Scientist: The target is a phage tail assembly protein from Gammaproteobacteria: MTWKPEPLTLQWPVTTEAGETLTVLELRAFNVDEHRAALARAGDDEDARFEQLAVLATGHPLEVIEELKRPDYVTLSKRLSEYVNMPASFFSGKKPENLDDAPLLVPIKVMGRLVERLALEVPTMKATKVMVKMKTDHDRTDFISAHCTGIAPQEITRLSIPDWTQLQVRLSDFLNKPAAFFQSATSK

The starting minibinder is: SKVDVSKYSDKEIEKMMREIAEEFIKEAKEEKKPNQQAYSELEDIMTEKFGLDNLNEKMKNIFLELI

In silico complex, binder last:
Amino acid sequence: MTWKPEPLTLQWPVTTEAGETLTVLELRAFNVDEHRAALARAGDDEDARFEQLAVLATGHPLEVIEELKRPDYVTLSKRLSEYVNMPASFFSGKKPENLDDAPLLVPIKVMGRLVERLALEVPTMKATKVMVKMKTDHDRTDFISAHCTGIAPQEITRLSIPDWTQLQVRLSDFLNKPAAFFQSATSK
Amino acid sequence: SKVDVSKYSDKEIEKMMREIAEEFIKEAKEEKKPNQQAYSELEDIMTEKFGLDNLNEKMKNIFLELI
Repeated sequence: MTWKPEPLTLQWPVTTEAGETLTVLELRAFNVDEHRAALARAGDDEDARFEQLAVLATGHPLEVIEELKRPDYVTLSKRLSEYVNMPASFFSGKKPENLDDAPLLVPIKVMGRLVERLALEVPTMKATKVMVKMKTDHDRTDFISAHCTGIAPQEITRLSIPDWTQLQVRLSDFLNKPAAFFQSATSK
Repeated sequence: SKVDVSKYSDKEIEKMMREIAEEFIKEAKEEKKPNQQAYSELEDIMTEKFGLDNLNEKMKNIFLELI
């Protein structure tokens, strides 16, 4: 069974355009590609950005999201903010034993094969120099993510946001921390 | 040094965790550390100190309260 965010039970039900009464919003574990597309549609307005994520996560149109009673809307906004900002271990409740070979919260398909774990390679300085010359933040993160996972840039963005966030935290450590940070407890 | 969790009550462990988290989060906010990085680092600290397997919910709740 694939993890997804907990459903949101509405304090005040809402009626869809088809006349259905919704008492619960089911939430999808959307991926990096979907997140980026939603933000591009929304532009810079913070309310529009959250509402596009709500449409993405719930599968309901904006008209339904706008009919939510304000406190239920606020709850949804906090849930989505948490989803897009916290690493996979926050949602699973379990720290991976080895962050460099950790299970995915949400498995992805890569070239027809189900990928259930990420195995990471530490980047070389040569790869880091290639990354820093790239023009956009997305190009840089996608390059280094692909380099360290061995998964193509177009496919690594199929990760759910919590899995992506966990990857980005580890990659930040690879790029910024000295070797001693990564030493094992057995050498003490 | 690692705490022997079996020697303490749940309330005592939670108090220890809260004290560590309060100091860490204060420093993380001063450094303007992103929340996802702060969470991951706190997780490492708590695992080293307490062995975290049965304490993950306590840590999450404390973190959410303090950020």

Colleague: All the structures and binding effects we discuss are computed predictions, not laboratory measurements.

Scientist: Is Tyr39Thr + Phe63Val in the binder a gain or a loss for binding?

Colleague: A large predicted loss. In the parent, meaning the best design so far, Tyr39 on helix 2 rests against the target's Pro87 and Phe90, and Phe63 on helix 3 against its Met86. The variant has no reliable bound position. Shrinking both aromatic side chains probably leaves this hydrophobic patch poorly covered.

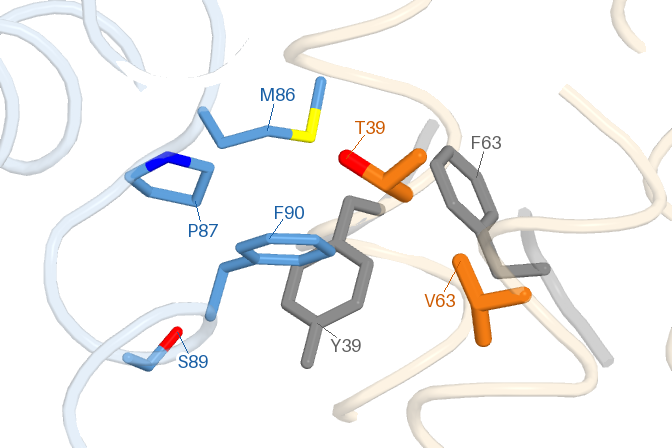
Tyr39Thr + Phe63Val overlaid on the parent's pose, with old side chains gray, new ones orange, and target Met86, Pro87 and Phe90 blue. These views use one predicted model apiece and draw its polar contacts as dashes; some don't hold up in repeat predictions, and the text doesn't count them.

Scientist: Does Asn35Val + Gln36Phe + Leu64Phe give the target a stronger partner?

Colleague: No, a much weaker one is predicted. On the parent's helix 2, Asn35 grazes target Met86 and Gln36 lies against target Thr165 and Val169, while Leu64 on helix 3 meets target Phe90. The variant cannot be placed with confidence. The new rings may be too bulky, though no single replacement can be blamed.

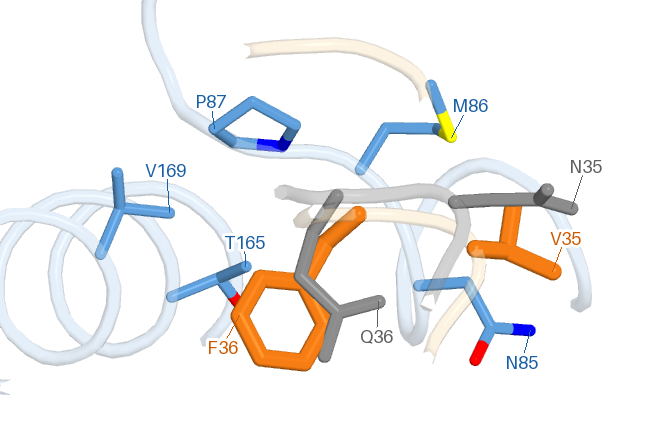
Gln36Phe + Asn35Val near target Met86, Thr165 and Val169.

Scientist: Should Lys2Glu + Gln36Arg bind worse than the parent?

Colleague: No, it is expected to bind better, and it becomes the parent. Binder position 2, in a loop, has no lasting target contact with either residue. Arg36 lies against target Thr165 and Val169 just as glutamine does. Its longer, flexible stem may suit that surface, but the contacts don't explain the gain or show which replacement supplies it.

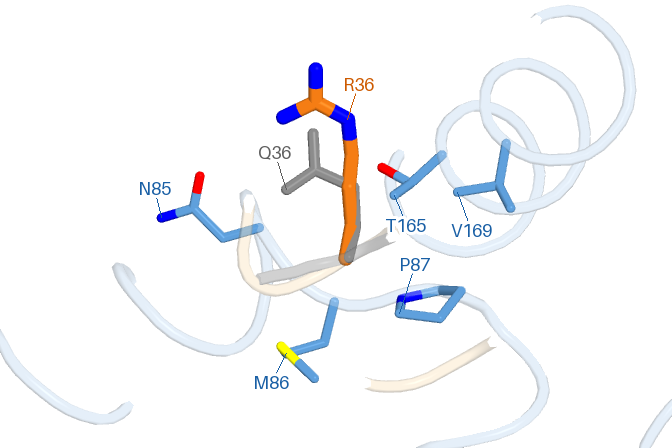
Gln36Arg beside target Thr165 and Val169.

Scientist: Does the binder do better with Asn56Thr + Lys60Leu?

Colleague: No, predicted binding is far worse. From the parent's helix 3, Asn56 touches target Gly93 and Lys60 touches target Phe90, each hydrogen bonding to its partner's backbone. No dependable complex emerges for the variant. Leucine's side chain cannot form such a bond, and threonine may not reach.

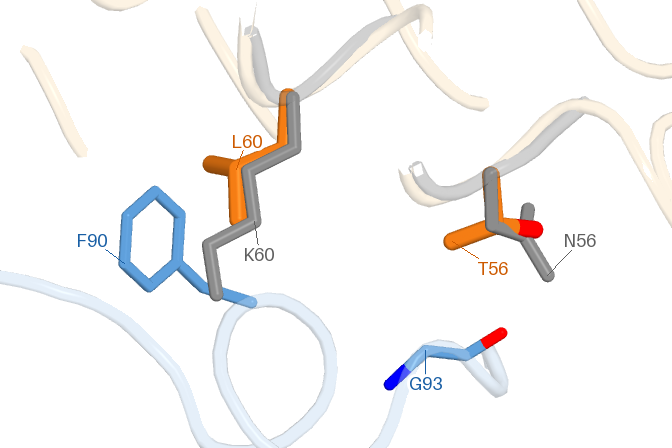
Lys60Leu + Asn56Thr overlaid on the parent's pose, with target Phe90 and Gly93.

Scientist: Verdict on Arg36Gln + Met46Leu + Gly51Asn?

Colleague: Strongly detrimental in the prediction, with no clear docking position. This removes the arginine lying on target Thr165 and Val169. The binder's Met46, in helix 2, and Gly51, in a loop, have no steady target contacts, so any harm from replacing them might come through the binder's own fold.

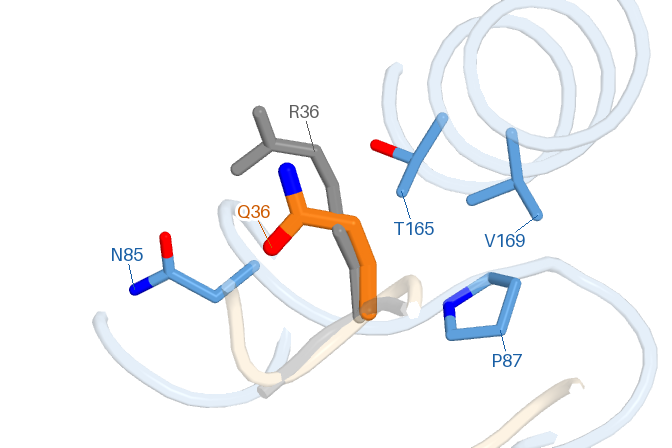
Arg36Gln with target Thr165 and Val169.

Scientist: Is Phe63Ile alone a gain or a loss?

Colleague: A large computed loss. The parent's Phe63 sits against target Met86, and with isoleucine the binding arrangement becomes uncertain. Hydrophobicity alone seems insufficient. A flat ring often pairs well with methionine, and a shorter, branched side chain may miss that fit.

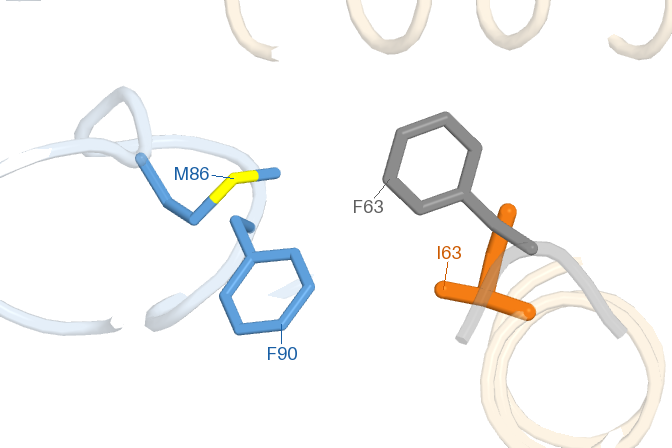
Phe63Ile overlaid on the parent's pose, with target Met86 and Phe90.

Scientist: Would Arg36Tyr make a stronger partner?

Colleague: No, a far weaker one, as modelled. Tyrosine still contacts target Thr165 and Val169, but binder Gln37 loses its hydrogen bond to target Asp173, and binder Glu41 its salt bridge to target Lys177. An unfavorable approach between that glutamate and aspartate also disappears, apparently without compensating. The rigid ring may shift how helix 2 sits.

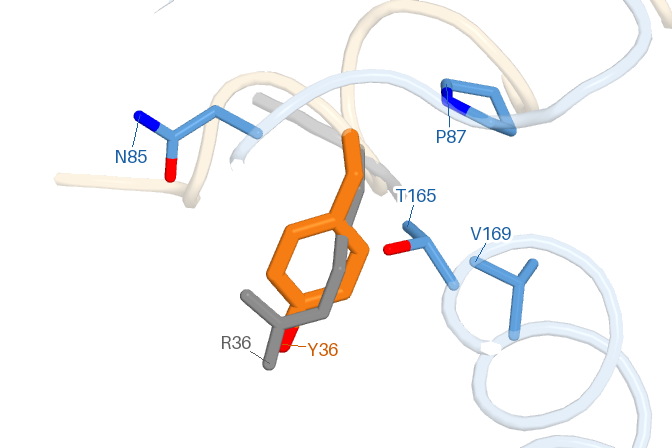
Arg36Tyr beside target Thr165 and Val169.

Scientist: Should we expect worse binding from Lys60Thr?

Colleague: Yes, far worse than the parent, by prediction. Binder Lys60 both leans on target Phe90 and hydrogen bonds to its backbone, whereas the variant finds no convincing placement. Lysine offers a long hydrocarbon stem with a donor at its tip, and threonine is probably too short for either job.

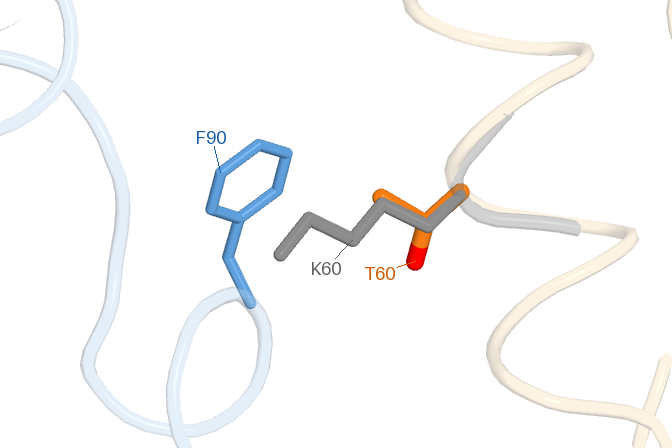
Lys60Thr overlaid on the parent's pose, with target Phe90.

Scientist: Is binding better with Thr47Tyr + Gly51Ala?

Colleague: No, it is computed to be much worse. Thr47, on the binder's helix 2, touches target Lys95 in the parent, but the variant's contacts cannot be trusted. Tyrosine might crowd that spot, or alanine might strain a loop that relies on glycine's flexibility.

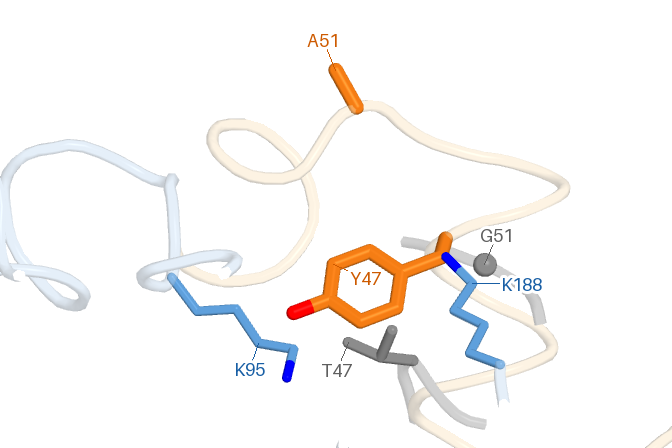
Thr47Tyr + Gly51Ala overlaid on the parent's pose, with target Lys95 and Lys188.

Scientist: Your verdict on Asn56Val?

Colleague: Predicted to be beneficial, so it joins the parent. Valine gives up asparagine's hydrogen bond to the backbone of target Gly93 but stays nestled against that residue. The bond is therefore apparently dispensable. Glycine leaves the backbone exposed, and a nonpolar side chain may cover it at a lower cost in shedding water.

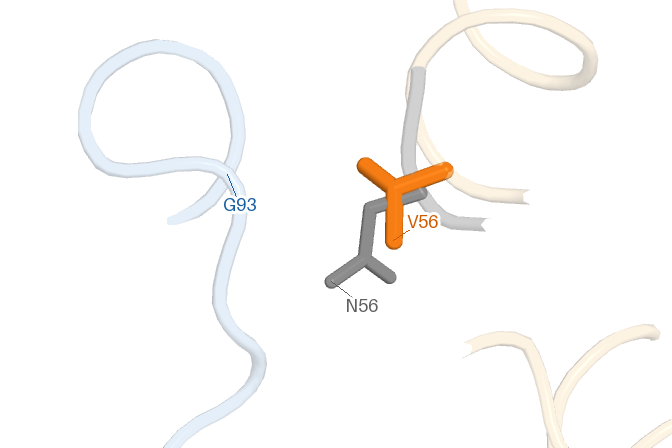
Asn56Val next to target Gly93.

Scientist: Gain or loss for Arg36Tyr + Gln37Lys + Val56Lys?

Colleague: A large modelled loss, with no well-defined complex. In the parent these positions meet the target at Thr165 and Val169, at Asp173, and at Gly93, respectively. Arg36Tyr is already damaging alone, so we learn little about either lysine, except that together they don't rescue it.

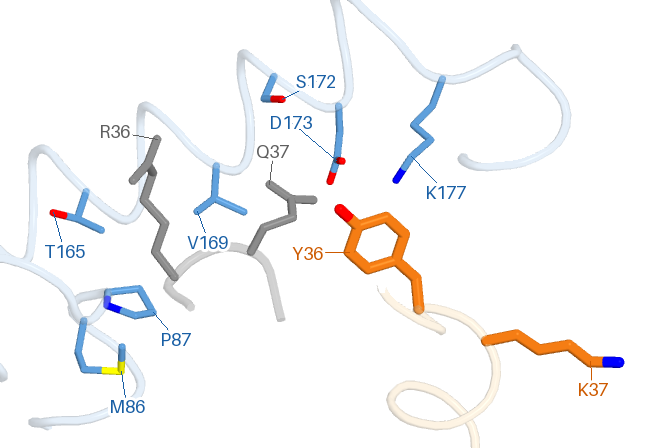
Arg36Tyr + Gln37Lys overlaid on the parent's pose, with target Thr165, Val169 and Asp173.

Scientist: Does Asn35Asp offer the target a stronger partner?

Colleague: No, a roughly equivalent one is predicted, and the parent keeps asparagine. Either side chain only brushes target Met86, which may be why adding a negative charge here matters so little.

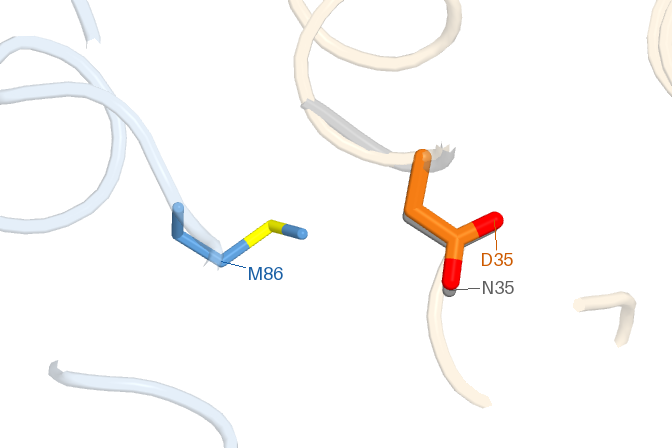
Asn35Asp near target Met86.

Scientist: Should Tyr39Met + Asp44Ser + Phe63Met bind worse than the parent?

Colleague: Yes, much worse binding is expected, and its position on the target is unresolved. It removes the rings covering target Met86, Pro87 and Phe90, plus the helix 2 charge that forms a salt bridge with target Lys95. Flexible methionines may substitute poorly for rings, but the lost charge could matter too.

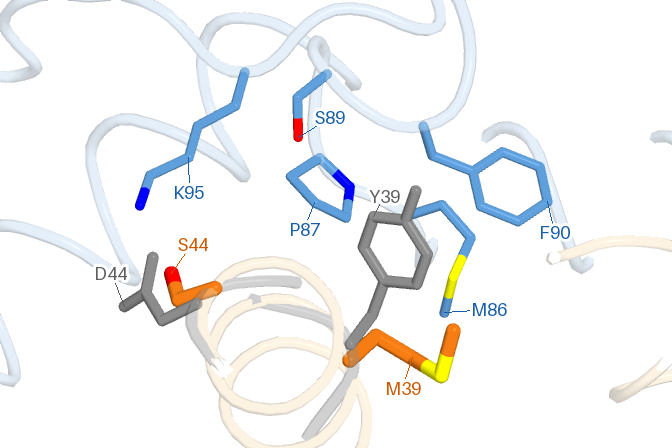
Tyr39Met + Asp44Ser overlaid on the parent's pose, with target Pro87, Phe90 and Lys95.

Scientist: Does Arg36Glu + Gln37Met + Glu43Ala improve binding?

Colleague: No, the prediction is far worse, without a credible bound arrangement. The parent's Gln37 hydrogen bonds to target Asp173, while its Glu43, also on helix 2, bonds to target Ser89 and touches target Lys95. Methionine and alanine cannot reproduce those bonds, and binder Glu36 reverses the charge beside target Thr165 and Val169. Any of these could contribute.

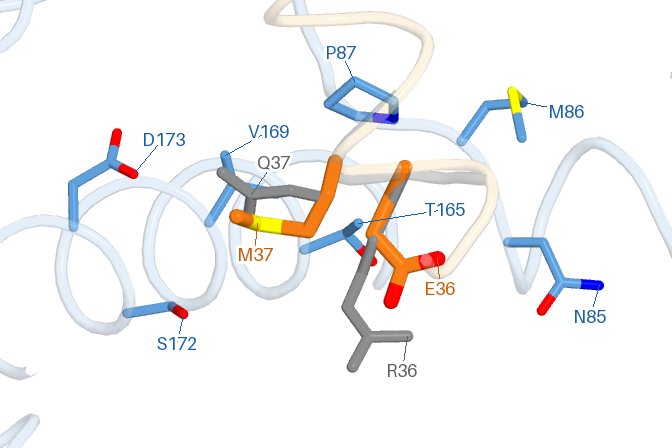
Arg36Glu + Gln37Met with target Thr165, Val169 and Asp173.

Scientist: And the verdict on Gln37Trp?

Colleague: Highly detrimental, as computed. Glutamine's slim amide donates a hydrogen bond to target Asp173, while the tryptophan variant has no reliable fit. Tryptophan also carries a donor, but its bulky rings probably cannot present it in the same place.

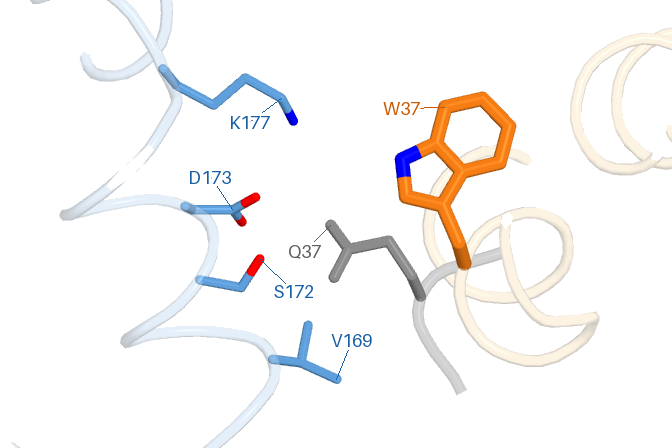
Gln37Trp overlaid on the parent's pose, with target Val169, Ser172, Asp173 and Lys177.

Scientist: Is Glu31Lys + Lys33Met + Val56Tyr a gain or a loss?

Colleague: A predicted gain, and all three replacements pass into the parent. Where valine touches only target Gly93, tyrosine lies along target Gly93, Lys94 and Lys95 and hydrogen bonds to the backbone of target Ser89. Binder Glu48 also picks up a contact with target Thr186. Binder positions 31, in helix 1, and 33, in a loop, make no persistent target contact before or after. Tyrosine is thus a plausible contributor, though its share isn't isolated.

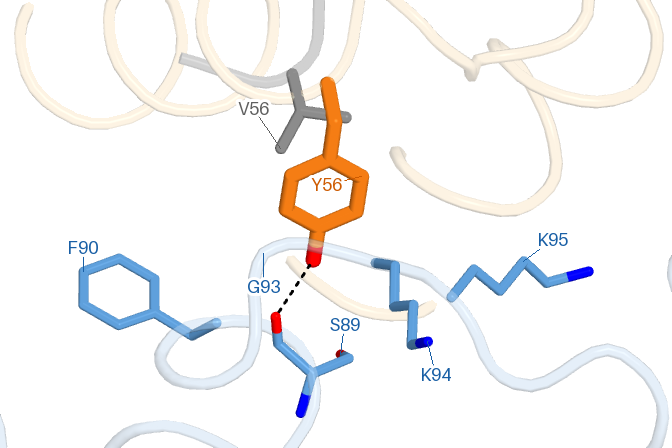
Val56Tyr with target Ser89, Gly93, Lys94 and Lys95.

Scientist: Does Tyr56Asp make the binder a stronger partner?

Colleague: No, a far weaker one in the prediction. Aspartate holds no steady target contact, losing both the backbone bond to target Ser89 and the packing along target Gly93, Lys94 and Lys95. Despite those lysines, reach and surface coverage seem more useful here than negative charge.

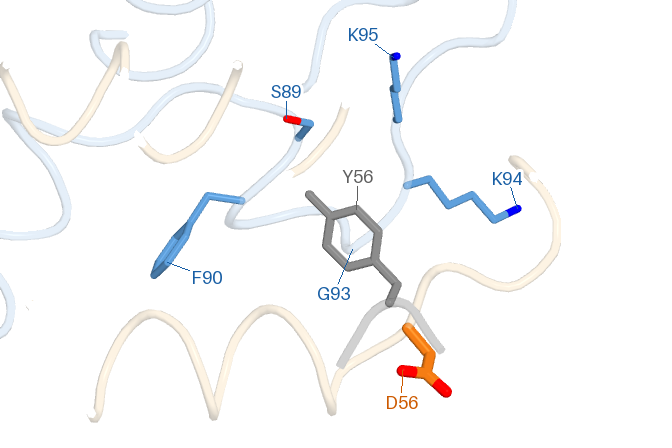
Tyr56Asp with target Ser89, Gly93, Lys94 and Lys95.

Scientist: Which design is best overall?

Colleague: The one carrying Lys2Glu + Glu31Lys + Lys33Met + Gln36Arg + Asn56Tyr. It is predicted to bind far better than the start, with a confidently modelled interface: SEVDVSKYSDKEIEKMMREIAEEFIKEAKEKKMPNRQAYSELEDIMTEKFGLDNLYEKMKNIFLELI

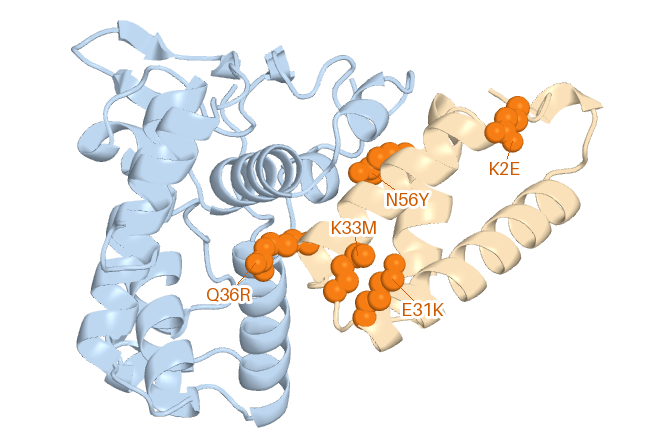
The final complex, with the target pale blue, the binder pale orange, and side chains that differ from the start as orange spheres.

Scientist: So what does this target want from a binder?

Colleague: The predictions favor covering its Met86, Pro87 and Phe90 patch with the binder's aromatic Tyr39 and Phe63, alongside Leu64 and a long Lys60 that reaches the target backbone. At binder position 56, valine outperforms asparagine, and the best design has a tyrosine spanning the target's Gly93 to Lys95 loop.

Along helix 2, they favor a flexible Arg36 against target Thr165 and Val169, and a slim donor, Gln37, facing target Asp173. The binder's Glu41, Glu43 and Asp44 pair with target Lys177, Ser89 and Lys95, respectively, though none is tested alone.

The clearest things to avoid in the binder, going by single replacements, are bulky rings at 36 or 37, aspartate at 56, and short, branched side chains at 60 or 63.